The target is a helix-turn-helix protein from Bacteroidota.

Target sequence: MTEENTFLYSIGRNIAKLRRKKGLSQLDVCAEIKMEKPNLSSIENGRQNVTSLTLLKIAKAIGVEVKEFFEI

Starting antibody Fv, numbered sequentially along each chain: VH: EVQLVQSGAEVKKPGSSVKVSCKASGYTFSSYLISWVRQAPGQGLEWMGEIIPLNGSFYYAQKFQGRVTITADESTSTAYMELSSLRSEDTAVYYCARRVPRQRGPLDYWGQGTLVTVSS VL: NFMLTQPHSVSESPGKTVTISCTRSSGSIGNNPVQWYQQRPGSAPTTVIYRNSNRPSGVPDRFSGSIDSSSNSASLTISGLKTEDEADYYCQSLDTITDSLVFGGGTKLTVL

Predicted complex (target, then binder):
Amino acid sequence: MTEENTFLYSIGRNIAKLRRKKGLSQLDVCAEIKMEKPNLSSIENGRQNVTSLTLLKIAKAIGVEVKEFFEI
Amino acid sequence: EVQLVQSGAEVKKPGSSVKVSCKASGYTFSSYLISWVRQAPGQGLEWMGEIIPLNGSFYYAQKFQGRVTITADESTSTAYMELSSLRSEDTAVYYCARRVPRQRGPLDYWGQGTLVTVSS
Amino acid sequence: NFMLTQPHSVSESPGKTVTISCTRSSGSIGNNPVQWYQQRPGSAPTTVIYRNSNRPSGVPDRFSGSIDSSSNSASLTISGLKTEDEADYYCQSLDTITDSLVFGGGTKLTVL
Repeated sequence: MTEENTFLYSIGRNIAKLRRKKGLSQLDVCAEIKMEKPNLSSIENGRQNVTSLTLLKIAKAIGVEVKEFFEI
Repeated sequence: EVQLVQSGAEVKKPGSSVKVSCKASGYTFSSYLISWVRQAPGQGLEWMGEIIPLNGSFYYAQKFQGRVTITADESTSTAYMELSSLRSEDTAVYYCARRVPRQRGPLDYWGQGTLVTVSS
Repeated sequence: NFMLTQPHSVSESPGKTVTISCTRSSGSIGNNPVQWYQQRPGSAPTTVIYRNSNRPSGVPDRFSGSIDSSSNSASLTISGLKTEDEADYYCQSLDTITDSLVFGGGTKLTVL
């Protein structure tokens, strides 16, 4: 894997981990931020480079701070 | 007041399909999920899947993948569940219920249920 | 990917207190909020407890919910038992590995 793909994957897995720790399904987050499920699945699997504002939306829906997504 | 009103009882032959409707009122339809839950006679509750009406995102329980289709029509505030290739063990009462996403919440309002009987 | 196990039936006399258990088979009961539903014969379920211990508006305060990490279970407690409490009770939690709602098998409460 490239360095960029490894980074995106790490972020995506942290999002999934934090979402699950908060007891939320992907659809819970998608419903709150008006996102389609395939899009969130792609993000959580490291297949998208998303904007910081998208990360902020996801963090608010989960109830965590954006910086927690980067704690590897 | 929040209401979910379902279509009437149906009698079906094995191998056919059924489509149950669930009309929502009293709240912003697009802001909540709709789950479908069934209950065979004398049995417990079994979750089938759910949908976000706003954008059509859905998820199905593994048991029903390939046979269930859940859709929603925002313009009529109506959700639908279609189950194909019906068998006698699909005889059950089918419920729609609203799920609150933001609070990891319950199925807080339920439809009255639709009895689907599958017999030859 | 867990199961929720409830006793098949419980019974108790009017005015007494009953507790219905809901035991999670794997992972911590505290990981995912537990909901409780009441279903009277011939009726749709209604929520009596959500997010472990909260009562919806209109549910009497004699209904309470709790979780216990040591037994890995949730409990629905009904004090001051009334004949109208005779119903089936289901616990439910979200499995965030499979993104599926998981119901317990249900408990028939008889008030004698």

All structures and binding outcomes described here are computed predictions, and none has been measured in an experiment.

## Mutant 1: VH Arg104Tyr

VH Arg104, in CDR-H3, hydrogen-bonds to the backbone of target Lys22 and rests against target Gly23 and Leu24. With the Arg104Tyr edit, predicted target engagement is comparable to that of the starting design, which remains the running best.

Tyrosine keeps the packing but gives up the hydrogen bond, suggesting that this bond contributes little.

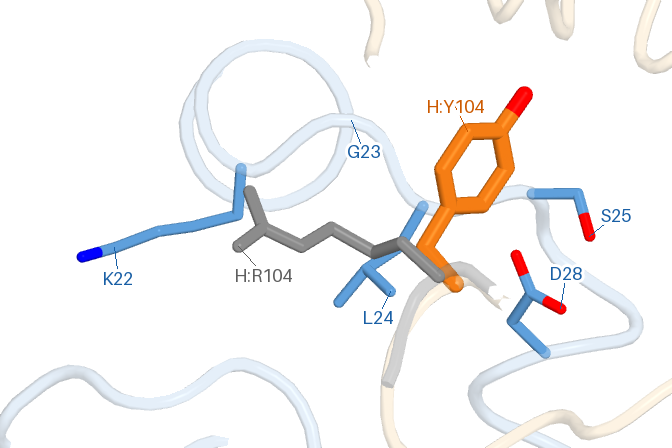
VH Arg104Tyr beside target Lys22, Gly23 and Leu24, with the old side chain in gray, the new one in orange and target residues in blue. These views use one predicted model apiece and draw its polar contacts as dashes; the description keeps to bonds found in a majority of the models.

## Mutant 2: VH Glu50Val and Ser57Gln

In CDR-H2, VH Glu50 lies against target Leu27, and VH Ser57 hydrogen-bonds to the backbone of target Lys37. Modeling suggests that, with Glu50Val and Ser57Gln together, the binder loses a great deal of affinity. Neither edit is kept.

No reliable binding pose emerges, so the new contacts are unknown, and the loss cannot be assigned to either edit.

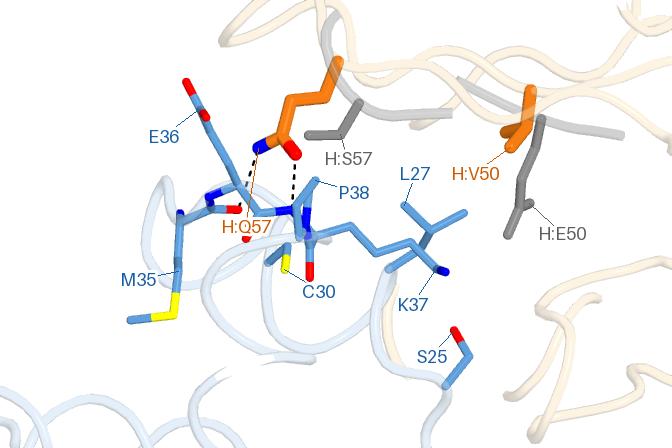
VH Glu50Val and Ser57Gln, with target residues including Leu27 and Lys37.

## Mutant 3: VH Arg102Met

VH Arg102, in CDR-H3, touches only target Glu32. When Arg102Met is introduced into the running best, predicted binding improves greatly, and the edit is carried forward.

Methionine still meets target Glu32 and also reaches target Leu24, Asp28 and Ala61, while its backbone hydrogen-bonds to that aspartate. Nearby, VH Arg104 loses its bond to target Lys22. A flexible, nonpolar side chain probably settles into this partly hydrophobic patch more readily than arginine, whose charge is costly to bury.

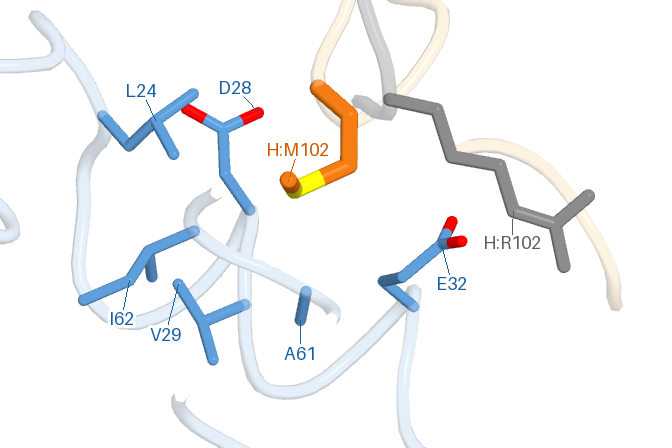
VH Arg102Met among target Leu24, Asp28, Glu32 and Ala61.

## Mutant 4: VH Arg104Asn

VH Arg104 now simply leans on target Gly23 and Leu24. Taken alone, the Arg104Asn variant is predicted to bind far less tightly than the running best, and it is set aside.

Asparagine makes no lasting contact, and the binder adopts a different pose. The loss may reflect that rearrangement more than any one missing contact.

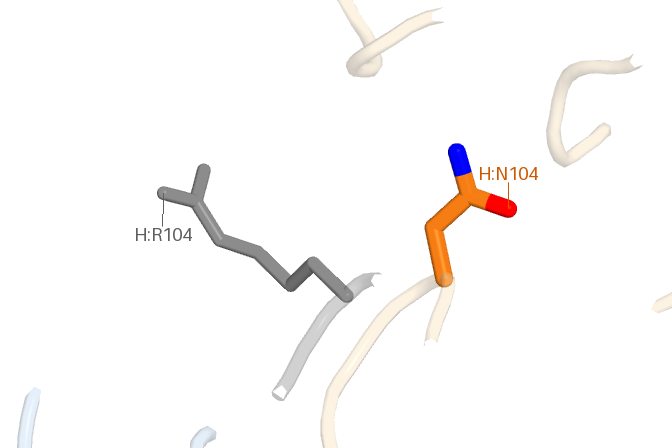
VH Arg104Asn, with the old binder laid onto the new pose and no target residue close enough to be drawn.

## Mutant 5: VH Pro106Leu

VH Pro106 sits in CDR-H3 without any persistent contact with the target. Here Pro106Leu raises predicted binding, and the mutant becomes the running best.

Leucine makes no persistent contact either, so the contacts do not explain the gain. Proline restricts the backbone, and replacing it may let the loop take up its binding shape more easily.

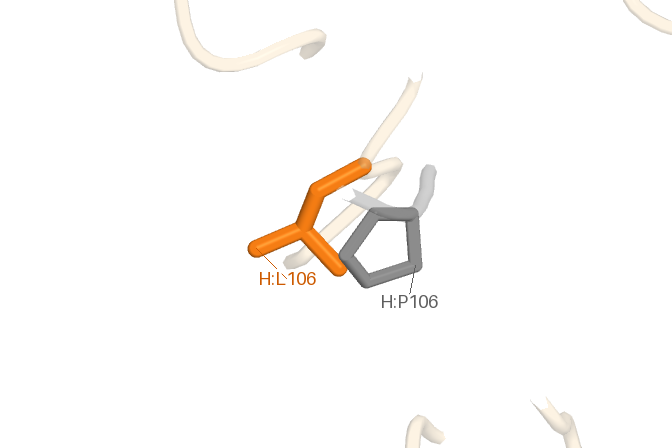
VH Pro106Leu, with no target residue near enough to appear.

## Mutant 6: VH Ile52Leu and VL Ile97Thr

VH Ile52, in CDR-H2, contacts target Leu27, Cys30 and Ala31, while VL Ile97, in CDR-L3, lies against target Arg20. The predicted effect of Ile52Leu and Ile97Thr is better target engagement, and both join the running best.

The leucine retains target Cys30 and Ala31, and the threonine only grazes target Arg20. VL Thr96 gains a hydrogen bond to the backbone of that arginine, while VH positions 52 and 59 both release target Leu27. A small resettling of the interface may account for the gain, but neither edit can be credited separately.

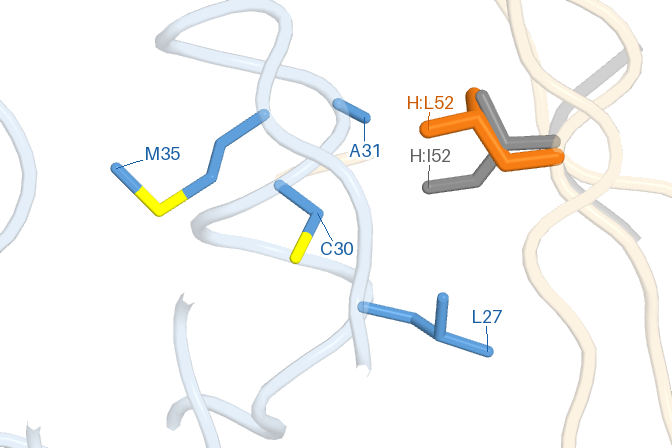
VH Ile52Leu beside target Leu27, Cys30, Ala31 and Met35.

## Mutant 7: VH Tyr59Glu and VL Thr96Gln

VH Tyr59, in CDR-H2, rests on target Lys37. VL Thr96, in CDR-L3, hydrogen-bonds with target Arg20 and fits against it and target Gly23 and Leu24. Modeling suggests that the binder retains its affinity with Tyr59Glu and Thr96Gln, so the running best is unchanged.

Glutamate forms a salt bridge with target Lys37. Glutamine preserves the bonds with target Arg20 but loses target Leu24, and VL Asn32 now touches target Gly23 and bonds to its backbone. The edits may each be neutral, or their effects may cancel.

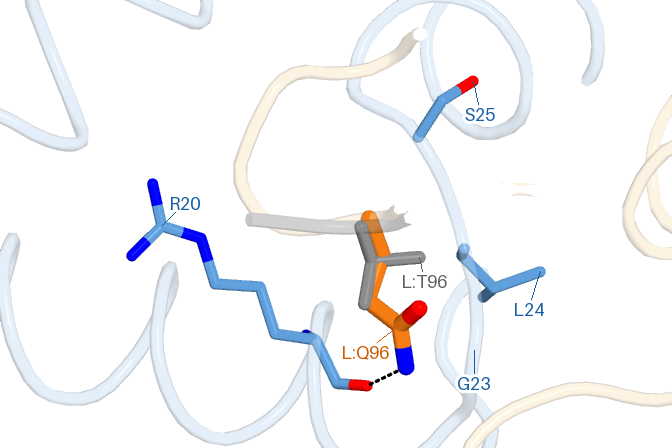
VL Thr96Gln beside target Arg20, Gly23 and Leu24.

## Mutant 8: VH Phe58Tyr and Arg104Asn

VH Phe58, in CDR-H2, only brushes target Leu27 and Lys37, and VH Arg104 by now touches just target Gly23. When Phe58Tyr and Arg104Asn are introduced, predicted binding holds steady. The pair is not carried forward.

Tyrosine remains peripheral, while asparagine hydrogen-bonds to the backbone of target Gly23. The same asparagine edit is very costly in mutant 4, so its effect appears to depend on the surrounding sequence.

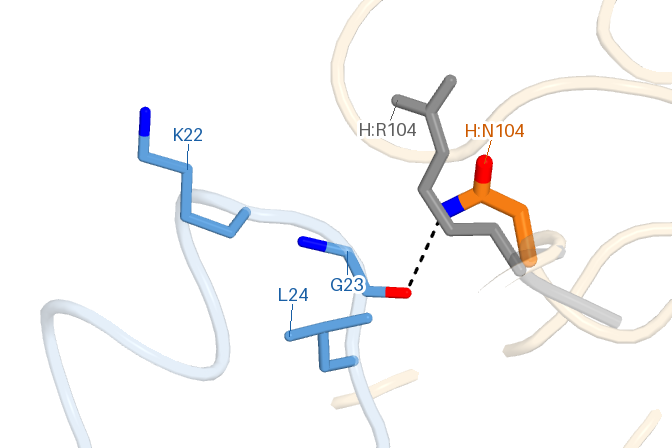
VH Arg104Asn near target Lys22, Gly23 and Leu24.

## Mutant 9: VH Leu52Val and Arg99Lys

VH Leu52 sits against target Cys30 and Ala31. VH Arg99, in CDR-H3, hydrogen-bonds to target Ser25 and forms a salt bridge with target Asp28. The variant carrying Leu52Val and Arg99Lys is expected to bind much less tightly than the running best, and it is dropped.

Valine touches target Leu27 and Ala31. Lysine keeps the salt bridge but misses target Ser25, and the backbone of VH Met102 loses its bond to target Asp28. Extra packing by VH Leu33, VH Tyr59 and VL Leu94 does not compensate. The broken hydrogen bonds are a plausible cause, although either edit could be responsible.

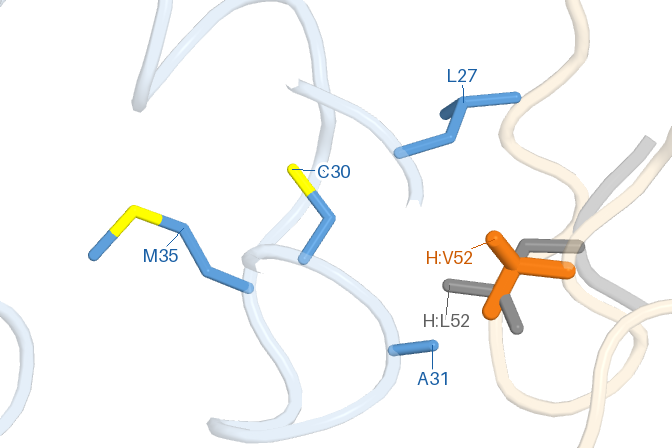
VH Leu52Val with target Leu27, Cys30, Ala31 and Met35.

## Mutant 10: VH Arg99Asn

This edit changes only VH Arg99, the partner of target Ser25 and Asp28. Here Arg99Asn lowers predicted binding, so arginine stays.

Asparagine scarcely reaches target Asp28 and makes neither polar interaction. VL Thr96 also loses its bond to the backbone of target Arg20, though VL Leu94 picks up target Leu24. Arginine probably suits this site because its long side chain and broad guanidinium group can engage the serine and the aspartate at once.

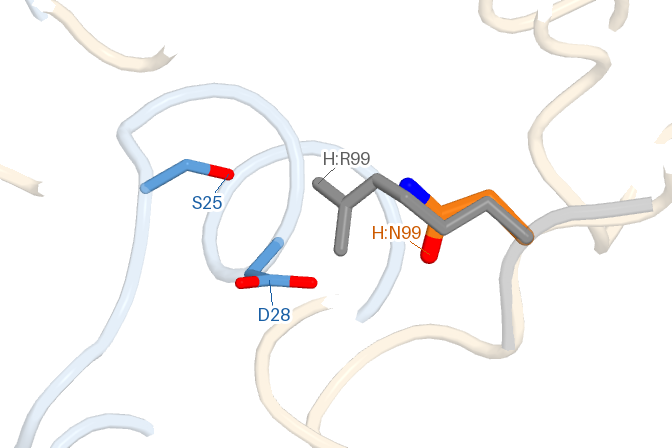
VH Arg99Asn with target Ser25 and Asp28.

## Mutant 11: VH Phe58Asn

VH Phe58 makes only glancing contact with target Leu27 and Lys37. Predicted target engagement after Phe58Asn is comparable to that of the running best, which stays in place.

Asparagine is just as marginal a partner for these residues. The aromatic ring therefore seems to add little to binding.

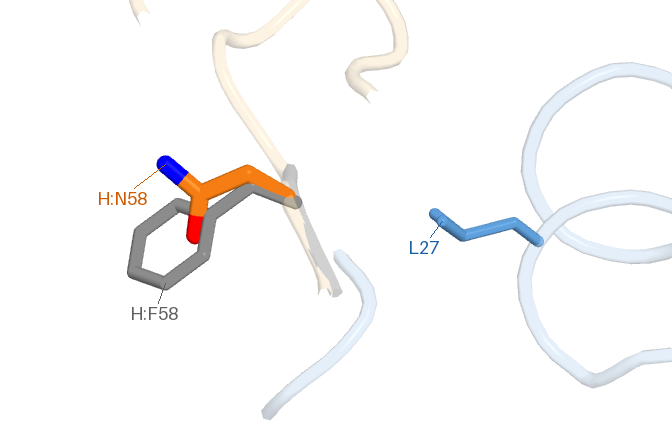
VH Phe58Asn near target Leu27.

## Mutant 12: VL Thr97Val

VL Thr97 lightly touches target Arg20. Modeling suggests that the binder keeps its affinity upon Thr97Val, and the edit is not adopted.

Valine has nearly the shape of threonine, with a methyl group in place of the hydroxyl, and makes the same faint contact. The hydroxyl appears dispensable.

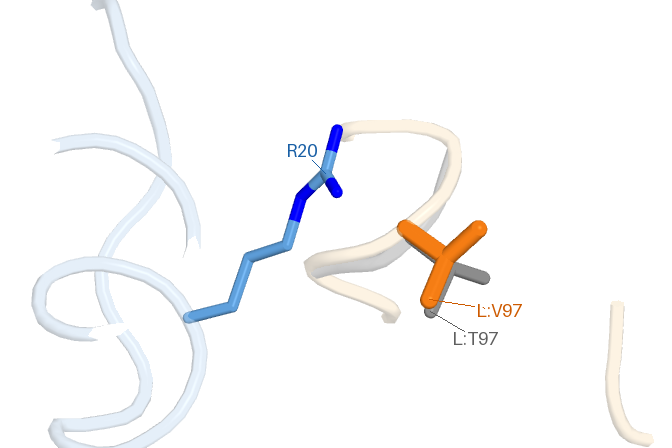
VL Thr97Val near target Arg20.

## Mutant 13: VH Glu50Ile

VH Glu50 packs against target Leu27. When Glu50Ile is introduced into the running best, computed binding declines, and glutamate is retained.

Isoleucine hardly touches target Leu27, and the CDR-L3 contacts shift. VL Thr96 exchanges its hydrogen bonds with target Arg20 for one with target Arg19. VL Asp99 loses its salt bridge to target Arg19, while gaining a bond to target Ser25 and contact with target Leu27. A side chain branched close to the backbone may fit poorly here, which is also consistent with the valine in mutant 2.

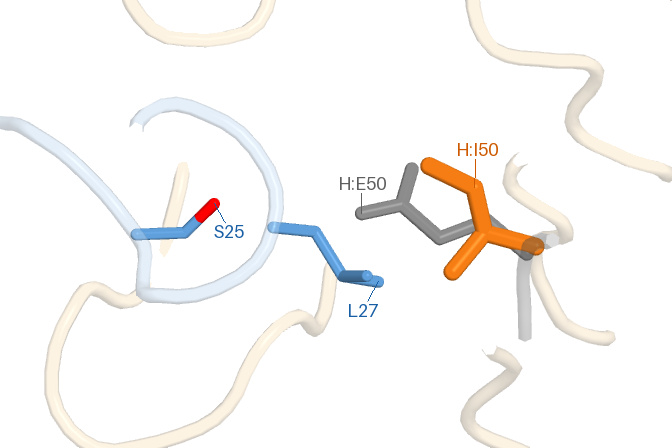
VH Glu50Ile beside target Ser25 and Leu27.

## Mutant 14: VL Thr97Asp

VL Thr97 lies just within reach of target Arg20. Taken alone, the Thr97Asp variant is predicted to bind about as tightly as the running best, which does not change.

Although aspartate could in principle pair with arginine, it only skims target Arg20 and forms no salt bridge. The position is probably too peripheral for a complementary charge to help.

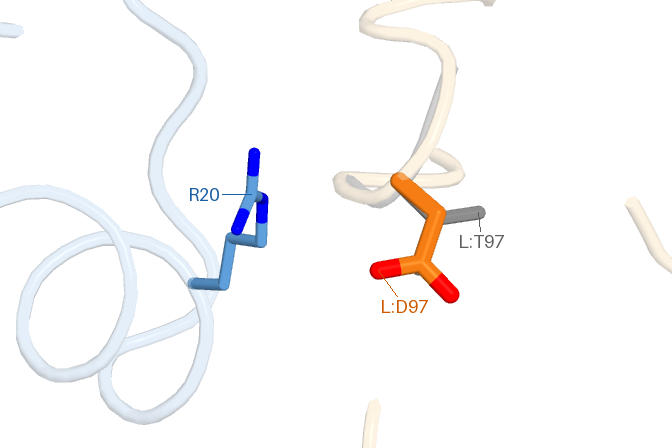
VL Thr97Asp near target Arg20.

## Mutant 15: VH Ser57Arg

VH Ser57 nestles against target Lys37 and hydrogen-bonds to its backbone. Here Ser57Arg lowers predicted binding, and serine stays.

Arginine abandons those contacts and lies against target Asn39. VH Leu52, Leu54 and Tyr59 find new contacts, but VH Glu50 leaves target Leu27, VH Tyr59 leaves target Lys37, and VL Thr96 loses its bond to the backbone of target Arg20. A small side chain probably allows a close approach to the target backbone, a reading that also fits the larger glutamine in mutant 2.

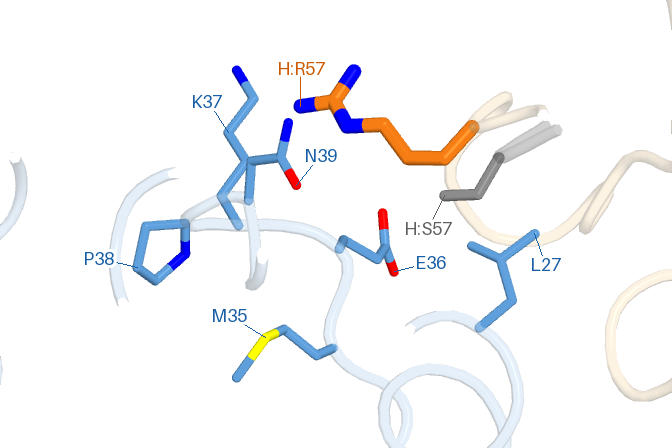
VH Ser57Arg with target Leu27, Lys37, Pro38 and Asn39.

## Mutant 16: VH Leu54Tyr

VH Leu54, in CDR-H2, rests against target Lys34. The predicted effect of Leu54Tyr on target engagement is neutral, so the running best keeps leucine.

Tyrosine lies against the same lysine. Either an aliphatic or an aromatic side chain seems able to supply this contact.

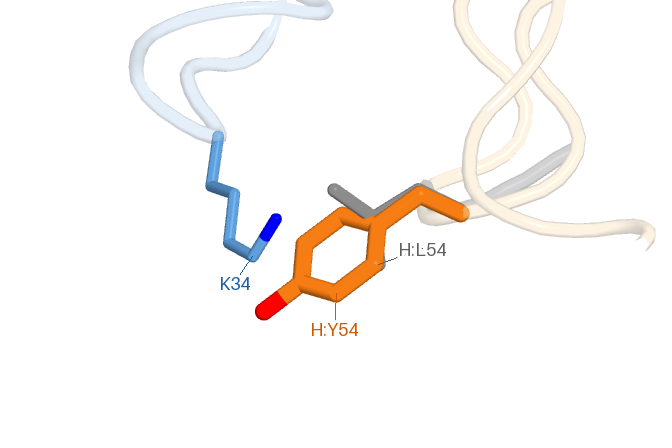
VH Leu54Tyr beside target Lys34.

## Mutant 17: VL Thr96Lys

VL Thr96 contacts target Arg20, Gly23 and Leu24, and its hydrogen bonds with the arginine involve both its own backbone and the target's. Modeling suggests that the binder loses affinity upon Thr96Lys, and the edit is discarded.

Lysine still bonds to the backbone of target Arg20, but the bond from its own backbone disappears, as does the contact with target Leu24. Glutamine in mutant 7 also loses that leucine without a net penalty, albeit alongside another edit. The missing hydrogen bond, or a positive charge near target Arg20 and Lys21, is thus the likelier cause.

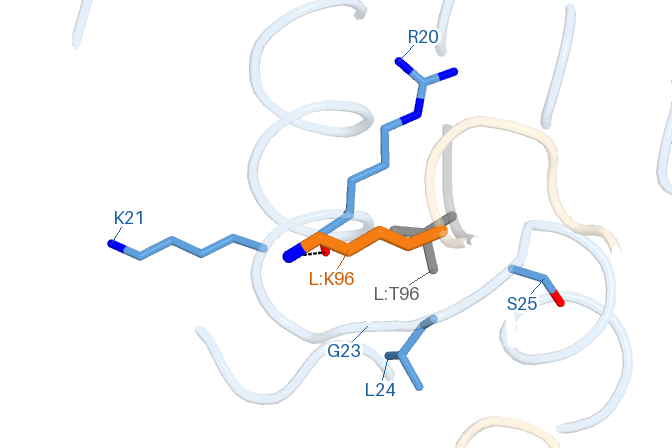
VL Thr96Lys among target Arg20, Lys21, Gly23 and Leu24.

## What the target wants from a binder

The best design overall is mutant 6, which carries VH Ile52Leu, Arg102Met and Pro106Leu together with VL Ile97Thr. It is predicted to bind far better than the starting design, and its interface is modeled with confidence.

Final sequence: VH: EVQLVQSGAEVKKPGSSVKVSCKASGYTFSSYLISWVRQAPGQGLEWMGEILPLNGSFYYAQKFQGRVTITADESTSTAYMELSSLRSEDTAVYYCARRVPMQRGLLDYWGQGTLVTVSS VL: NFMLTQPHSVSESPGKTVTISCTRSSGSIGNNPVQWYQQRPGSAPTTVIYRNSNRPSGVPDRFSGSIDSSSNSASLTISGLKTEDEADYYCQSLDTTTDSLVFGGGTKLTVL

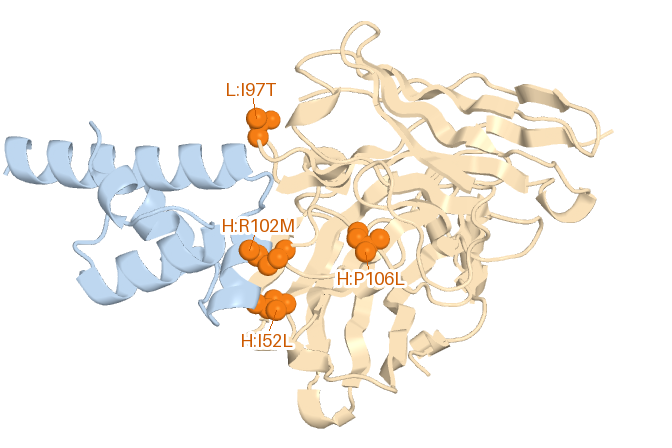
The whole final complex, with the target in pale blue, the binder in pale orange and the side chains that differ from the start as orange spheres.

The predictions favor a CDR-H3 organized around target Asp28. Arginine at VH 99 engages that residue and target Ser25, while methionine at VH 102 covers the neighboring patch at target Leu24 and Glu32. Leucine is preferred to proline at VH 106, probably for an indirect reason.

In CDR-H2, they favor glutamate at VH 50 against target Leu27 and a small serine at VH 57 against the backbone of target Lys37. VH Leu52 fits over target Cys30 and Ala31, although its contribution is never isolated. In CDR-L3, VL Thr96 supplies uncharged hydrogen bonding to target Arg20. VL Asp99 pairs with target Arg19, and VH Asn55 bonds to the backbone of target Met35, but neither is tested by an edit.

VH 54, VH 58 and VL 97 appear tolerant of change, whereas tolerance at VH 104 depends on context. The predictions argue against isoleucine at VH 50, a bulky side chain at VH 57, a shorter one at VH 99 and lysine at VL 96. Each of these losses comes with a disturbed hydrogen bond to target Arg20 or Asp28, and packing gained elsewhere does not make up for it.